# Mutating an antibody Fv against UPF0292 protein AF_0905

The target was UPF0292 protein AF_0905 from Archaeoglobus fulgidus: MEDYKPFFEAIDELKEKSENGWVVVVEGKKDVRSLRAIGVSGEIVVFTGYASTADTLKDRKVIILTDSDAKGMEIEKGLVEALKTYGKIPDVEIKRKIFSNVRKEISKVEEISAFYEKISGIEL

The starting Fv, with heavy (HC) and light (LC) chains each numbered sequentially, was: VH: EVQLVQSGAEVKKPGSSVKVSCKASGGTFSDYAISWVRQAPGQGLEWMGRIIPIFGDANYAQKFQGRVTITADESTSTAYMELSSLRSEDTAVYYCARESYYDSSGRYYFDYWGQGTLVTVSS VL: NFMLTQPHSVSESPGKTVTISCTRSSGSIADNYVKWYQQRPGSAPTTVIYEDNQRPSGVPDRFSGSIDSSSNSASLTISGLKTEDEADYYCQSYDSSTYHWVFGGGTKLTVL

The two are predicted to dock like this:
């Protein structure tokens, strides 16, 4: 539990922002299922392309939660740049906080729910 | 329907350059990365590089760094690959391919390929 | 960076099963998703497997993919072989250290 305190605090921050109108962007439907399982209740949008996703989100508060691997970082960089054209600065820090202390165990958003169960002992 | 239509075959002399075009239709051009892949006669597929059109940033395989330039024109939905200082071993079919999301998993692969452009380098 | 090694050729009779291997030279095969492409003579490649074991729409369920971490390899398995399956097959993965796509050397499948 103490070794994973930053992970749980980041998950709590994610859930709180989601409840307060922040939209979470993920790479796929398995990521949506994972986040719902741990209690993320607000709007979740699946990335469908840089321009299309940014246009959908241009008037919203956005958290980018793509995988913590090279491809996920490429998507994040691209979506940050696309939203910049609308004067929007998405939150990319929650992803960093979630994965920073668990990178040895998981790198994908779809893995979060099973990992959460494993280290918390809570059945989801 | 999504289509990638490439420019026609070319015959080039060693030391010259070639620029192959790849026009996308049936989708949102700025949503996807475009990769270039070549295949020498009787050989396998070789990734050359990729562009993400919304940025204009390109990423090149080490083998082609310094000889390849990949660009995109959003207004015409067209990507370009230019290969300079051509040699006989550059004789190949050059493909463009779109890197896209597919189905409920939301993961990446080359979902659409151009028809290929034969570039022949001969003296 | 790494290489993906495939057998140069494989052959099998119609109705039988063939497996094509794809071995990663360094780092773990499980680090990035593996894709498989089919290429018939004179045609552009098409995707038959993505995310290690998923099929695009329209690809028959006799095509399957798997990962074996102990041998550091991926496999494409084609059951119920048909003469139309005769083609070249390429595996592909992503090199996270360079942000580059890597193709295997390709395997020529002959259906006798």
């Amino acid at each position: 539990m103490e070794d994973y305190k930053p992970f749980f605090e980041a998950i709590d921050e994610l859930k709180e922002k989601s409840e307060n109108g922040w939209v979470v962007v993920v790479e796929g439907k398995k990521d949506v299922r994972s986040l719902r399982a741990i209690g993320v209740s607000g709007e979740i949008v699946v990335f469908t392309g840089y321009a299309s996703t940014a246009d959908t989100l241009k008037d919203r508060k956005v958290i980018i939660l793509t995988d913590s691997d090279a491809k996920g970082m490429e998507i994040e960089k691209g979506l940050v740049e696309a939203l910049k054209t609308y004067g929007k600065i998405p939150d990319v820090e929650i992803k960093r906080k979630i994965f920073s202390n668990v990178r040895k165990e998981i790198s994908k958003v779809e893995e979060i729910s099973a990992f959460y169960e494993k280290i918390s002992g809570i059945e989801l | 329907e999504v289509q990638l239509v490439q420019s026609g075959a070319e015959v080039k002399k060693p030391g010259s350059s070639v620029k192959v075009s790849c026009k996308a239709s049936g989708g949102t051009f700025s949503d996807y990365a475009i990769s270039w892949v070549r295949q020498a006669p009787g050989q396998g597929l070789e990734w050359m590089g990729r562009i993400i059109p919304i940025f204009g940033d390109a990423n090149y395989a080490q083998k082609f760094q310094g000889r390849v330039t990949i660009t995109a024109d959003e207004s015409t939905s067209t990507a370009y690959m230019e290969l300079s200082s051509l040699r006989s071993e550059d004789t190949a079919v050059y493909y463009c391919a779109r890197e896209s999301y597919y189905d409920s998993s939301g993961r990446y692969y080359f979902d659409y390929w151009g028809q290929g452009t034969l570039v022949t380098v001969s003296s | 960076n790494f290489m993906l090694t495939q057998p140069h050729s494989v052959s099998e009779s119609p109705g039988k099963t063939v497996t094509i291997s794809c071995t990663r030279s360094s780092g773990s095969i499980a680090d990035n998703y593996v894709k498989w492409y089919q290429q018939r003579p004179g045609s552009a490649p098409t995707t038959v497997i993505y995310e290690d074991n998923q099929r695009p729409s329209g690809v028959p369920d006799r095509f399957s993919g798997s990962i074996d971490s102990s041998s550091n390899s991926a496999s494409l398995t084609i059951s119920g072989l048909k003469t139309e399956d005769e083609a070249d097959y390429y595996c592909q993965s992503y090199d996270s250290s360079t942000y580059h796509w890597v193709f295997g050397g390709g395997t020529k499948l002959t259906v006798l």

All structures here were modelled, and every verdict on binding came from a computed assessment of the interface, not a measurement.

## HC D103E

Lengthening an acidic side chain in CDR-H3 with HC D103E left predicted binding unchanged. Neither the mutant nor the starting Fv could be placed reliably on the target, so there were no contacts to interpret. The starting Fv remained the parent.

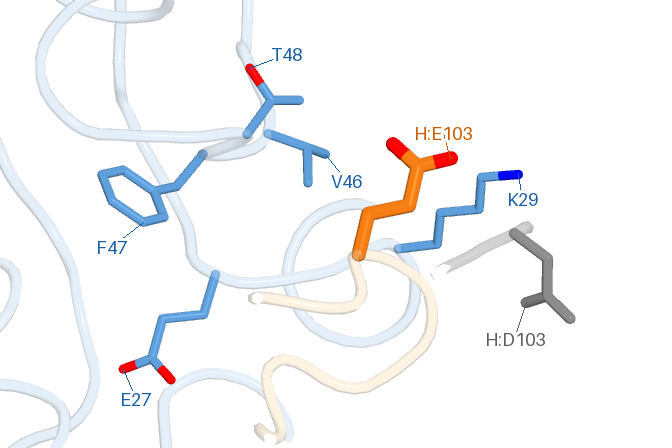
HC D103E near target E27, K29, V46, F47 and T48, with the parent overlaid on the mutant's pose, the old side chain gray, the new one orange and the target blue. Each close-up shows one of several predicted models, with close polar atoms joined by dashes; the text counts only contacts that most of the models share.

## HC Y102T, D103V and S104T

The triple mutant HC Y102T, D103V and S104T also scored about level with the parent. Three β-branched residues in CDR-H3 left the binding mode just as uncertain, and they were dropped.

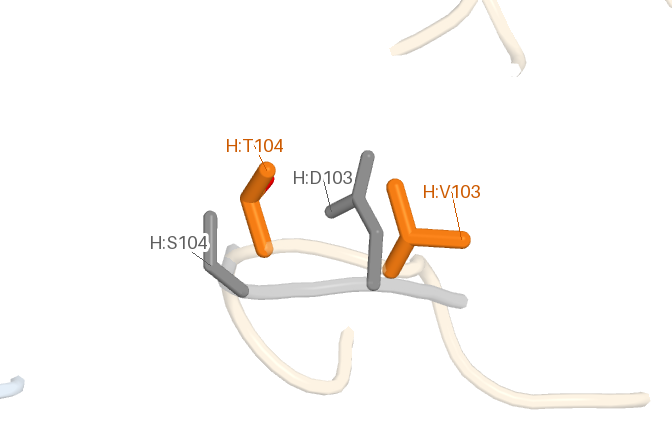
HC D103V and S104T, with the parent overlaid on the mutant's pose and no target residue near enough to draw.

## HC S100G, D103E, G106K and R107T

With HC S100G, D103E, G106K and R107T, predicted affinity rose sharply, and this mutant became the parent. The Fv now had a well-defined position. HC K106 lay against target E27, G28 and D31, formed salt bridges with target D31, D67 and E110, and made a backbone hydrogen bond to target K71. HC E103 rested on target V46, HC T107 grazed target K71, and HC G100 made no consistent contact.

A cation reaching a cluster of carboxylates seemed the likeliest explanation, particularly as D103E alone had done nothing, but G106K was never tested by itself.

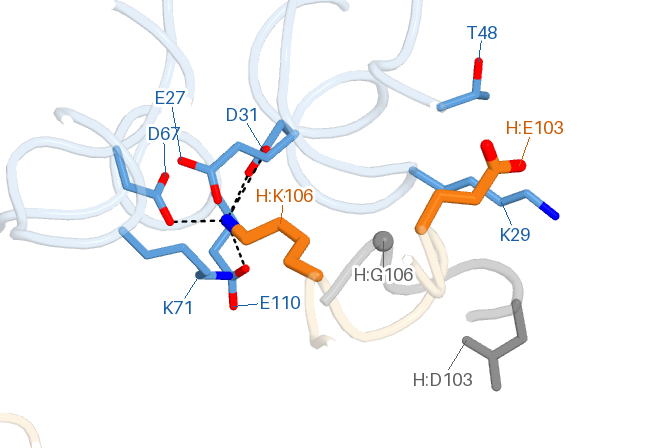
HC G106K and D103E with target E27, K29, D31, T48, D67, K71 and E110.

## HC A33H, D57E, K106R and Y108W

Predicted binding improved with HC A33H, D57E, K106R and Y108W, and all four were carried forward. HC H33 packed against target Y50 and hydrogen-bonded to it, where alanine had made no steady contact. At HC 108, the tyrosine had leaned on target K71, whereas the tryptophan met target F47 and Y50. HC R106 kept the lysine's salt bridges and added target E27, as suits a guanidinium group able to engage several carboxylates. HC E57 preserved the aspartate's bridge to target K77.

Elsewhere, HC I54 gained packing on target G78 and HC Y101 on target I75, while HC D31 lost a main-chain hydrogen bond with target Y50. Aromatic packing and fuller charge pairing may both have helped.

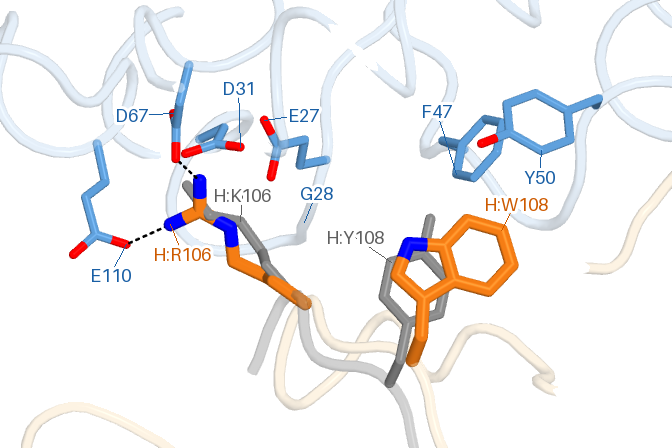
HC K106R and Y108W with target E27, G28, D31, F47, Y50, D67 and E110.

## HC F55Y and N59Y

HC F55Y with N59Y was predicted to be harmless but no help, and the parent stayed. HC Y55 still covered target K77 and G78 but lost the phenylalanine's contact with E81, and HC Y59 only brushed target E74. LC Y99 picked up contacts with target K71 while HC I52 came away from E74, apparently an even trade.

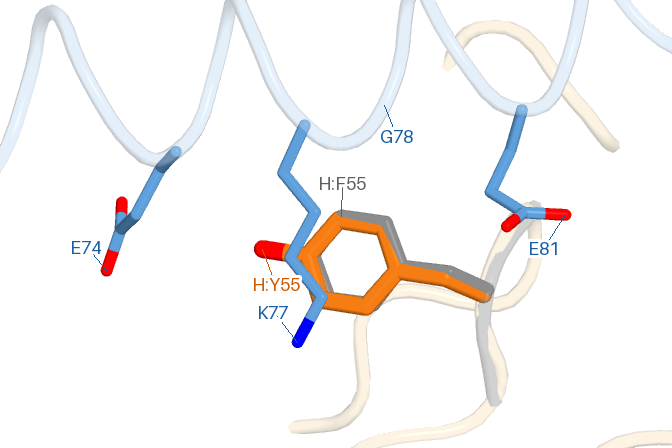
HC F55Y beside target E74, K77, G78 and E81.

## HC G27Y and F55Y

Pairing HC G27Y with F55Y made no real difference to predicted affinity, so neither was kept. HC 27 had no steady target contact as either residue, and HC Y55 covered target K77, G78 and E81 as phenylalanine had. Hydrogen bonds appeared from HC D31, Y32 and N59 to target Y50, T48 and E74, respectively, without a matching benefit.

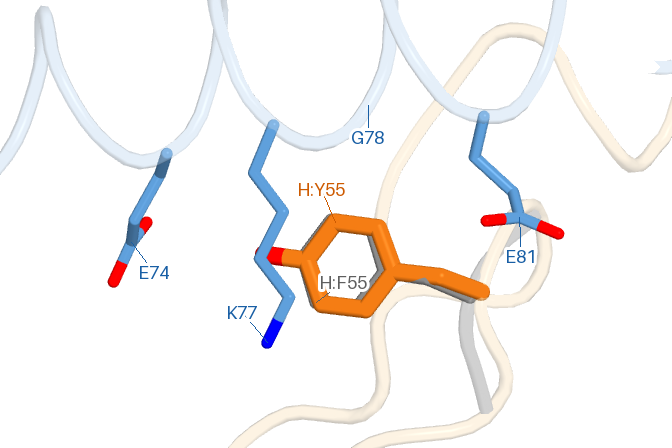
HC F55Y with target E74, K77, G78 and E81.

## HC T107D

Predicted binding was unchanged by HC T107D, which was set aside. The aspartate turned a glancing contact with target K71 into a salt bridge, and LC Y94 packed against the same lysine, but HC R106 lost its backbone hydrogen bond there. The new ion pair may have done little more than repay the cost of desolvating its charges.

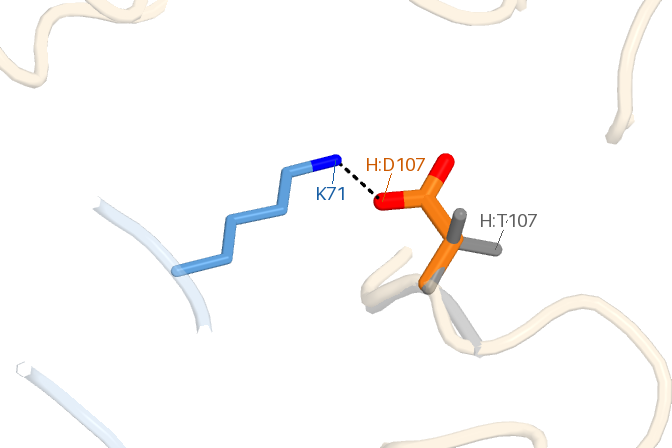
HC T107D next to target K71.

## HC E103G and S105G

The double mutant HC E103G and S105G was slightly superior by the score and became the parent. HC G103 exchanged the glutamate's packing on target V46 for light contact with target E27, G28, K29, V46 and F47. HC 105 had no lasting contact before or after. Glycines may have eased the loop's fit, or it may have helped to remove a negative charge near target E27.

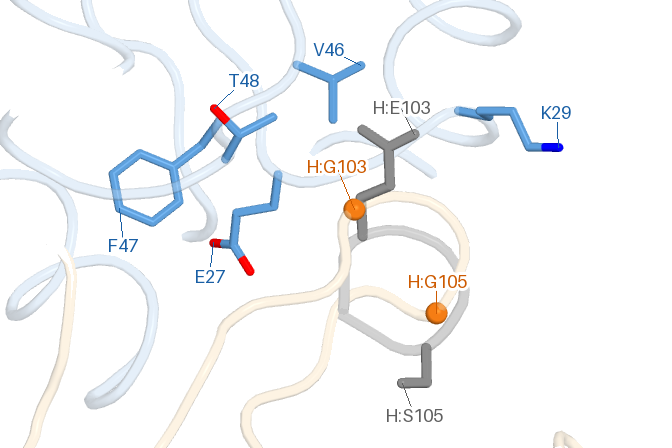
HC E103G and S105G near target E27, K29, V46, F47 and T48.

## HC F55Y and N59Y, with HC G103 and G105 present

On this parent, HC F55Y and N59Y again left predicted affinity where it was and were not retained. HC F55 had been touching only target K77 and G78, and tyrosine extended that to E81. HC 59 skimmed target E74 as either residue. HC I54 also reached E81 and LC Y94 hydrogen-bonded to E74, to no evident advantage.

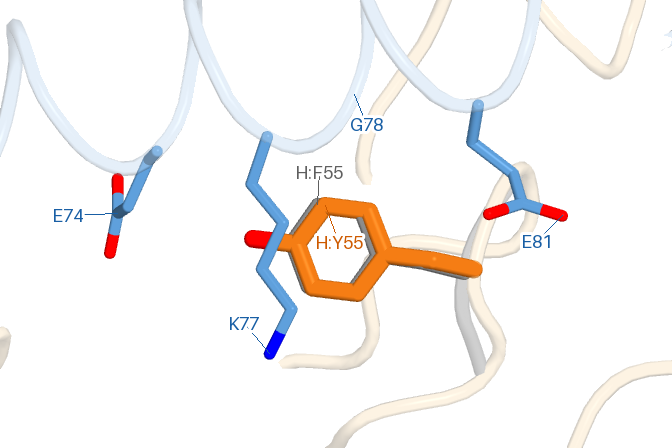
HC F55Y alongside target E74, K77, G78 and E81.

## HC F55Y

By itself, HC F55Y was neutral for predicted binding, and the parent stood. The tyrosine again added target E81, while packing was lost between HC R106 and target G28 and between LC Y99 and target E74. Either ring seemed adequate for the helix surface left open by target G78.

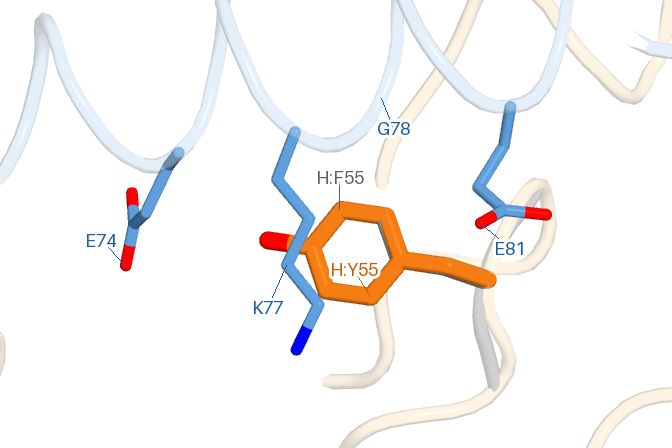
The single mutation HC F55Y with target E74, K77, G78 and E81.

## HC F55Y and LC N32D

Predicted affinity was higher when HC F55Y came with LC N32D, and both entered the parent. LC D32 formed a salt bridge with target K71, where asparagine had made no stable contact. LC Y94 packed on that lysine and hydrogen-bonded to target E74, HC Y55 added target E81, and HC R106 gave up its backbone bond to K71.

Since F55Y alone had been neutral on the same parent, the gain pointed to N32D, at least in the tyrosine's company. A bridge to K71 from HC D107 had brought nothing, so the placement of the acid probably mattered.

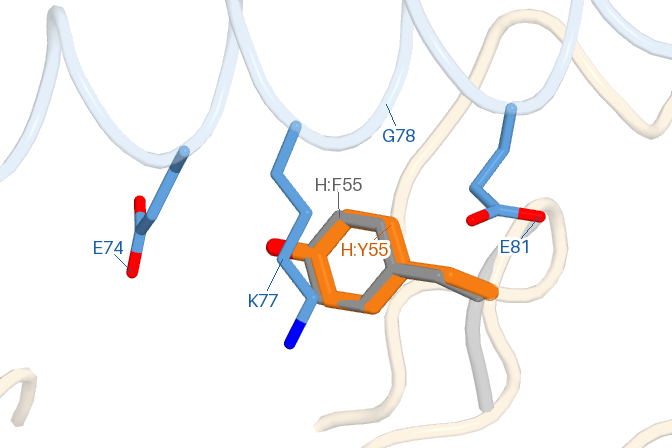
HC F55Y in the double mutant, with target E74, K77, G78 and E81.

## HC D31A, R50N and Y101H with LC Y99F

Predicted binding was greatly reduced by HC D31A, R50N and Y101H with LC Y99F, and the mutant was discarded. It no longer had a trustworthy pose. In the parent, HC D31 had hydrogen-bonded to the backbone of target Y50, A51 and S52, at the start of a helix, where a carboxylate makes a natural cap. HC R50 had paired with target E74. HC Y101 had bonded to the backbone of target E27 and packed on F47 and I75, and LC Y99 had rested on target A70 and E74.

Disturbing several anchors at once probably caused the collapse, though the blame could not be divided among them.

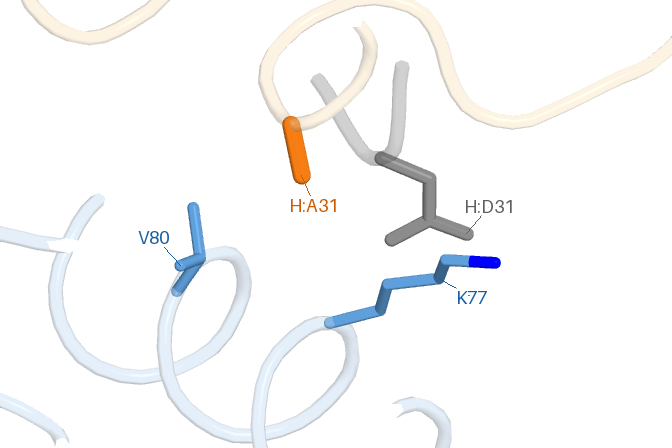
HC D31A with target K77 and V80, the parent overlaid on the mutant's pose.

## HC G27Y, N59Y and T107D with LC T98L and H100G

A slight rise in predicted affinity followed HC G27Y, N59Y and T107D with LC T98L and H100G, making this the parent. HC D107 only grazed target K71, as threonine had, and the other four new residues had no steady target contact. Elsewhere, HC D31 regained its main-chain bond with target Y50, HC Y32 bonded to the backbone of target T48, and HC W108 reached target I75. The mutated residues' own contacts did not explain the gain, which may have been indirect.

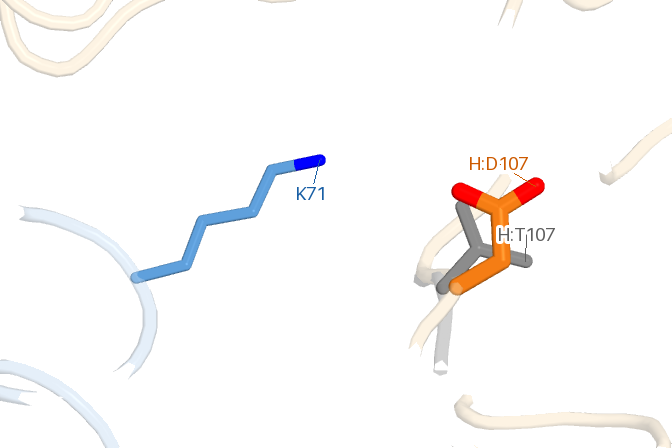
HC T107D with target K71.

## HC R50N

Alone, HC R50N was predicted to be harmful and was rejected. The short, neutral asparagine lost the arginine's salt bridge to target E74. Contacts around target K71 also shifted: it left LC D32 and the like-charged LC K35, paired with HC E99, and packed against HC W108 and LC W101. These replacements apparently could not make up for the lost bridges.

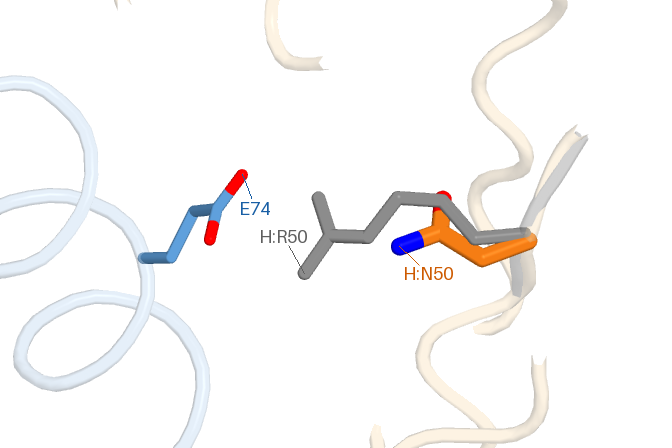
HC R50N and target E74.

## HC G105N

HC G105N did not move predicted binding and was not adopted. Neither residue held a contact with the target, and added packing of HC R106 on target D31 and HC W108 on target K71 brought no benefit.

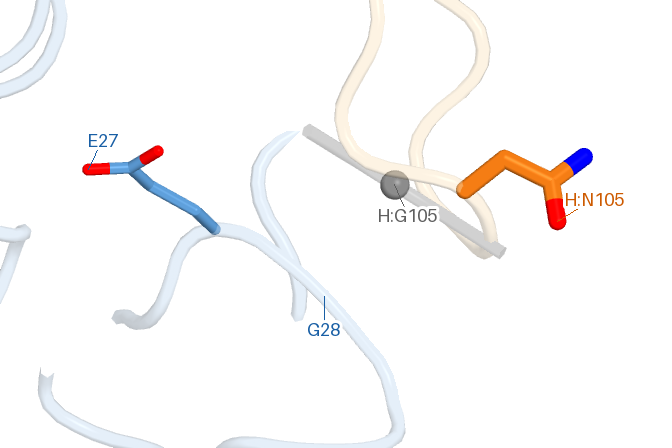
HC G105N near target E27 and G28.

## The final design and what the predictions favored

The best design was the mutant that added HC G27Y, N59Y and T107D with LC T98L and H100G. It had inherited HC A33H, F55Y, D57E, S100G, D103G, S105G, G106R and Y108W, and LC N32D. Its interface was confidently modelled, and its predicted affinity was far higher than that of the starting Fv.

Its sequence was: VH: EVQLVQSGAEVKKPGSSVKVSCKASGYTFSDYHISWVRQAPGQGLEWMGRIIPIYGEAYYAQKFQGRVTITADESTSTAYMELSSLRSEDTAVYYCAREGYYGSGRDWYFDYWGQGTLVTVSS VL: NFMLTQPHSVSESPGKTVTISCTRSSGSIADDYVKWYQQRPGSAPTTVIYEDNQRPSGVPDRFSGSIDSSSNSASLTISGLKTEDEADYYCQSYDSSLYGWVFGGGTKLTVL

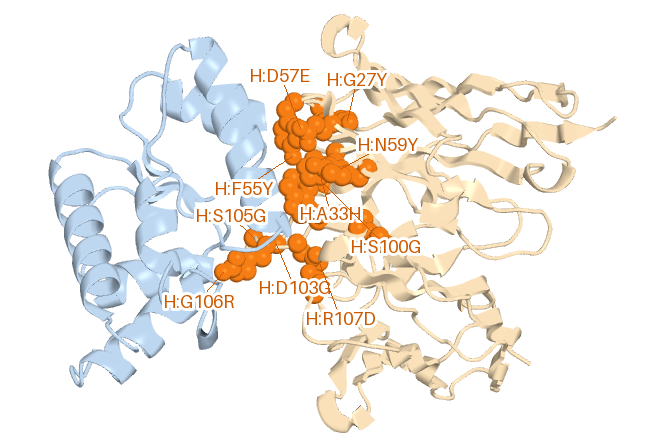
The final complex, with the target pale blue, the Fv pale orange and side chains that differ from the start as orange spheres.

The predictions favored a long cation at HC 106, with arginine reaching target E27, D31, D67 and E110. Along the neighboring helix they favored complementary charges: LC D32 for target K71, HC R50 for target E74, and an acid at HC 57 for target K77. The first two of these had the most direct support.

Aromatic residues at HC 33, 101 and 108 covered target F47, Y50 and I75, with HC I52 and I54 alongside, while HC D31 capped the helix beginning at target Y50. LC Y94 and Y99 lay against target A70, K71 and E74. Either phenylalanine or tyrosine served at HC 55, and glycines at HC 103 and 105 were mildly preferred as a pair, although 105 also accepted asparagine.

The predictions argued against replacing HC R50 with a short neutral residue, especially while also altering HC D31, HC Y101 and LC Y99. They also gave little reason to chase extra peripheral contacts, which repeatedly appeared without raising predicted affinity.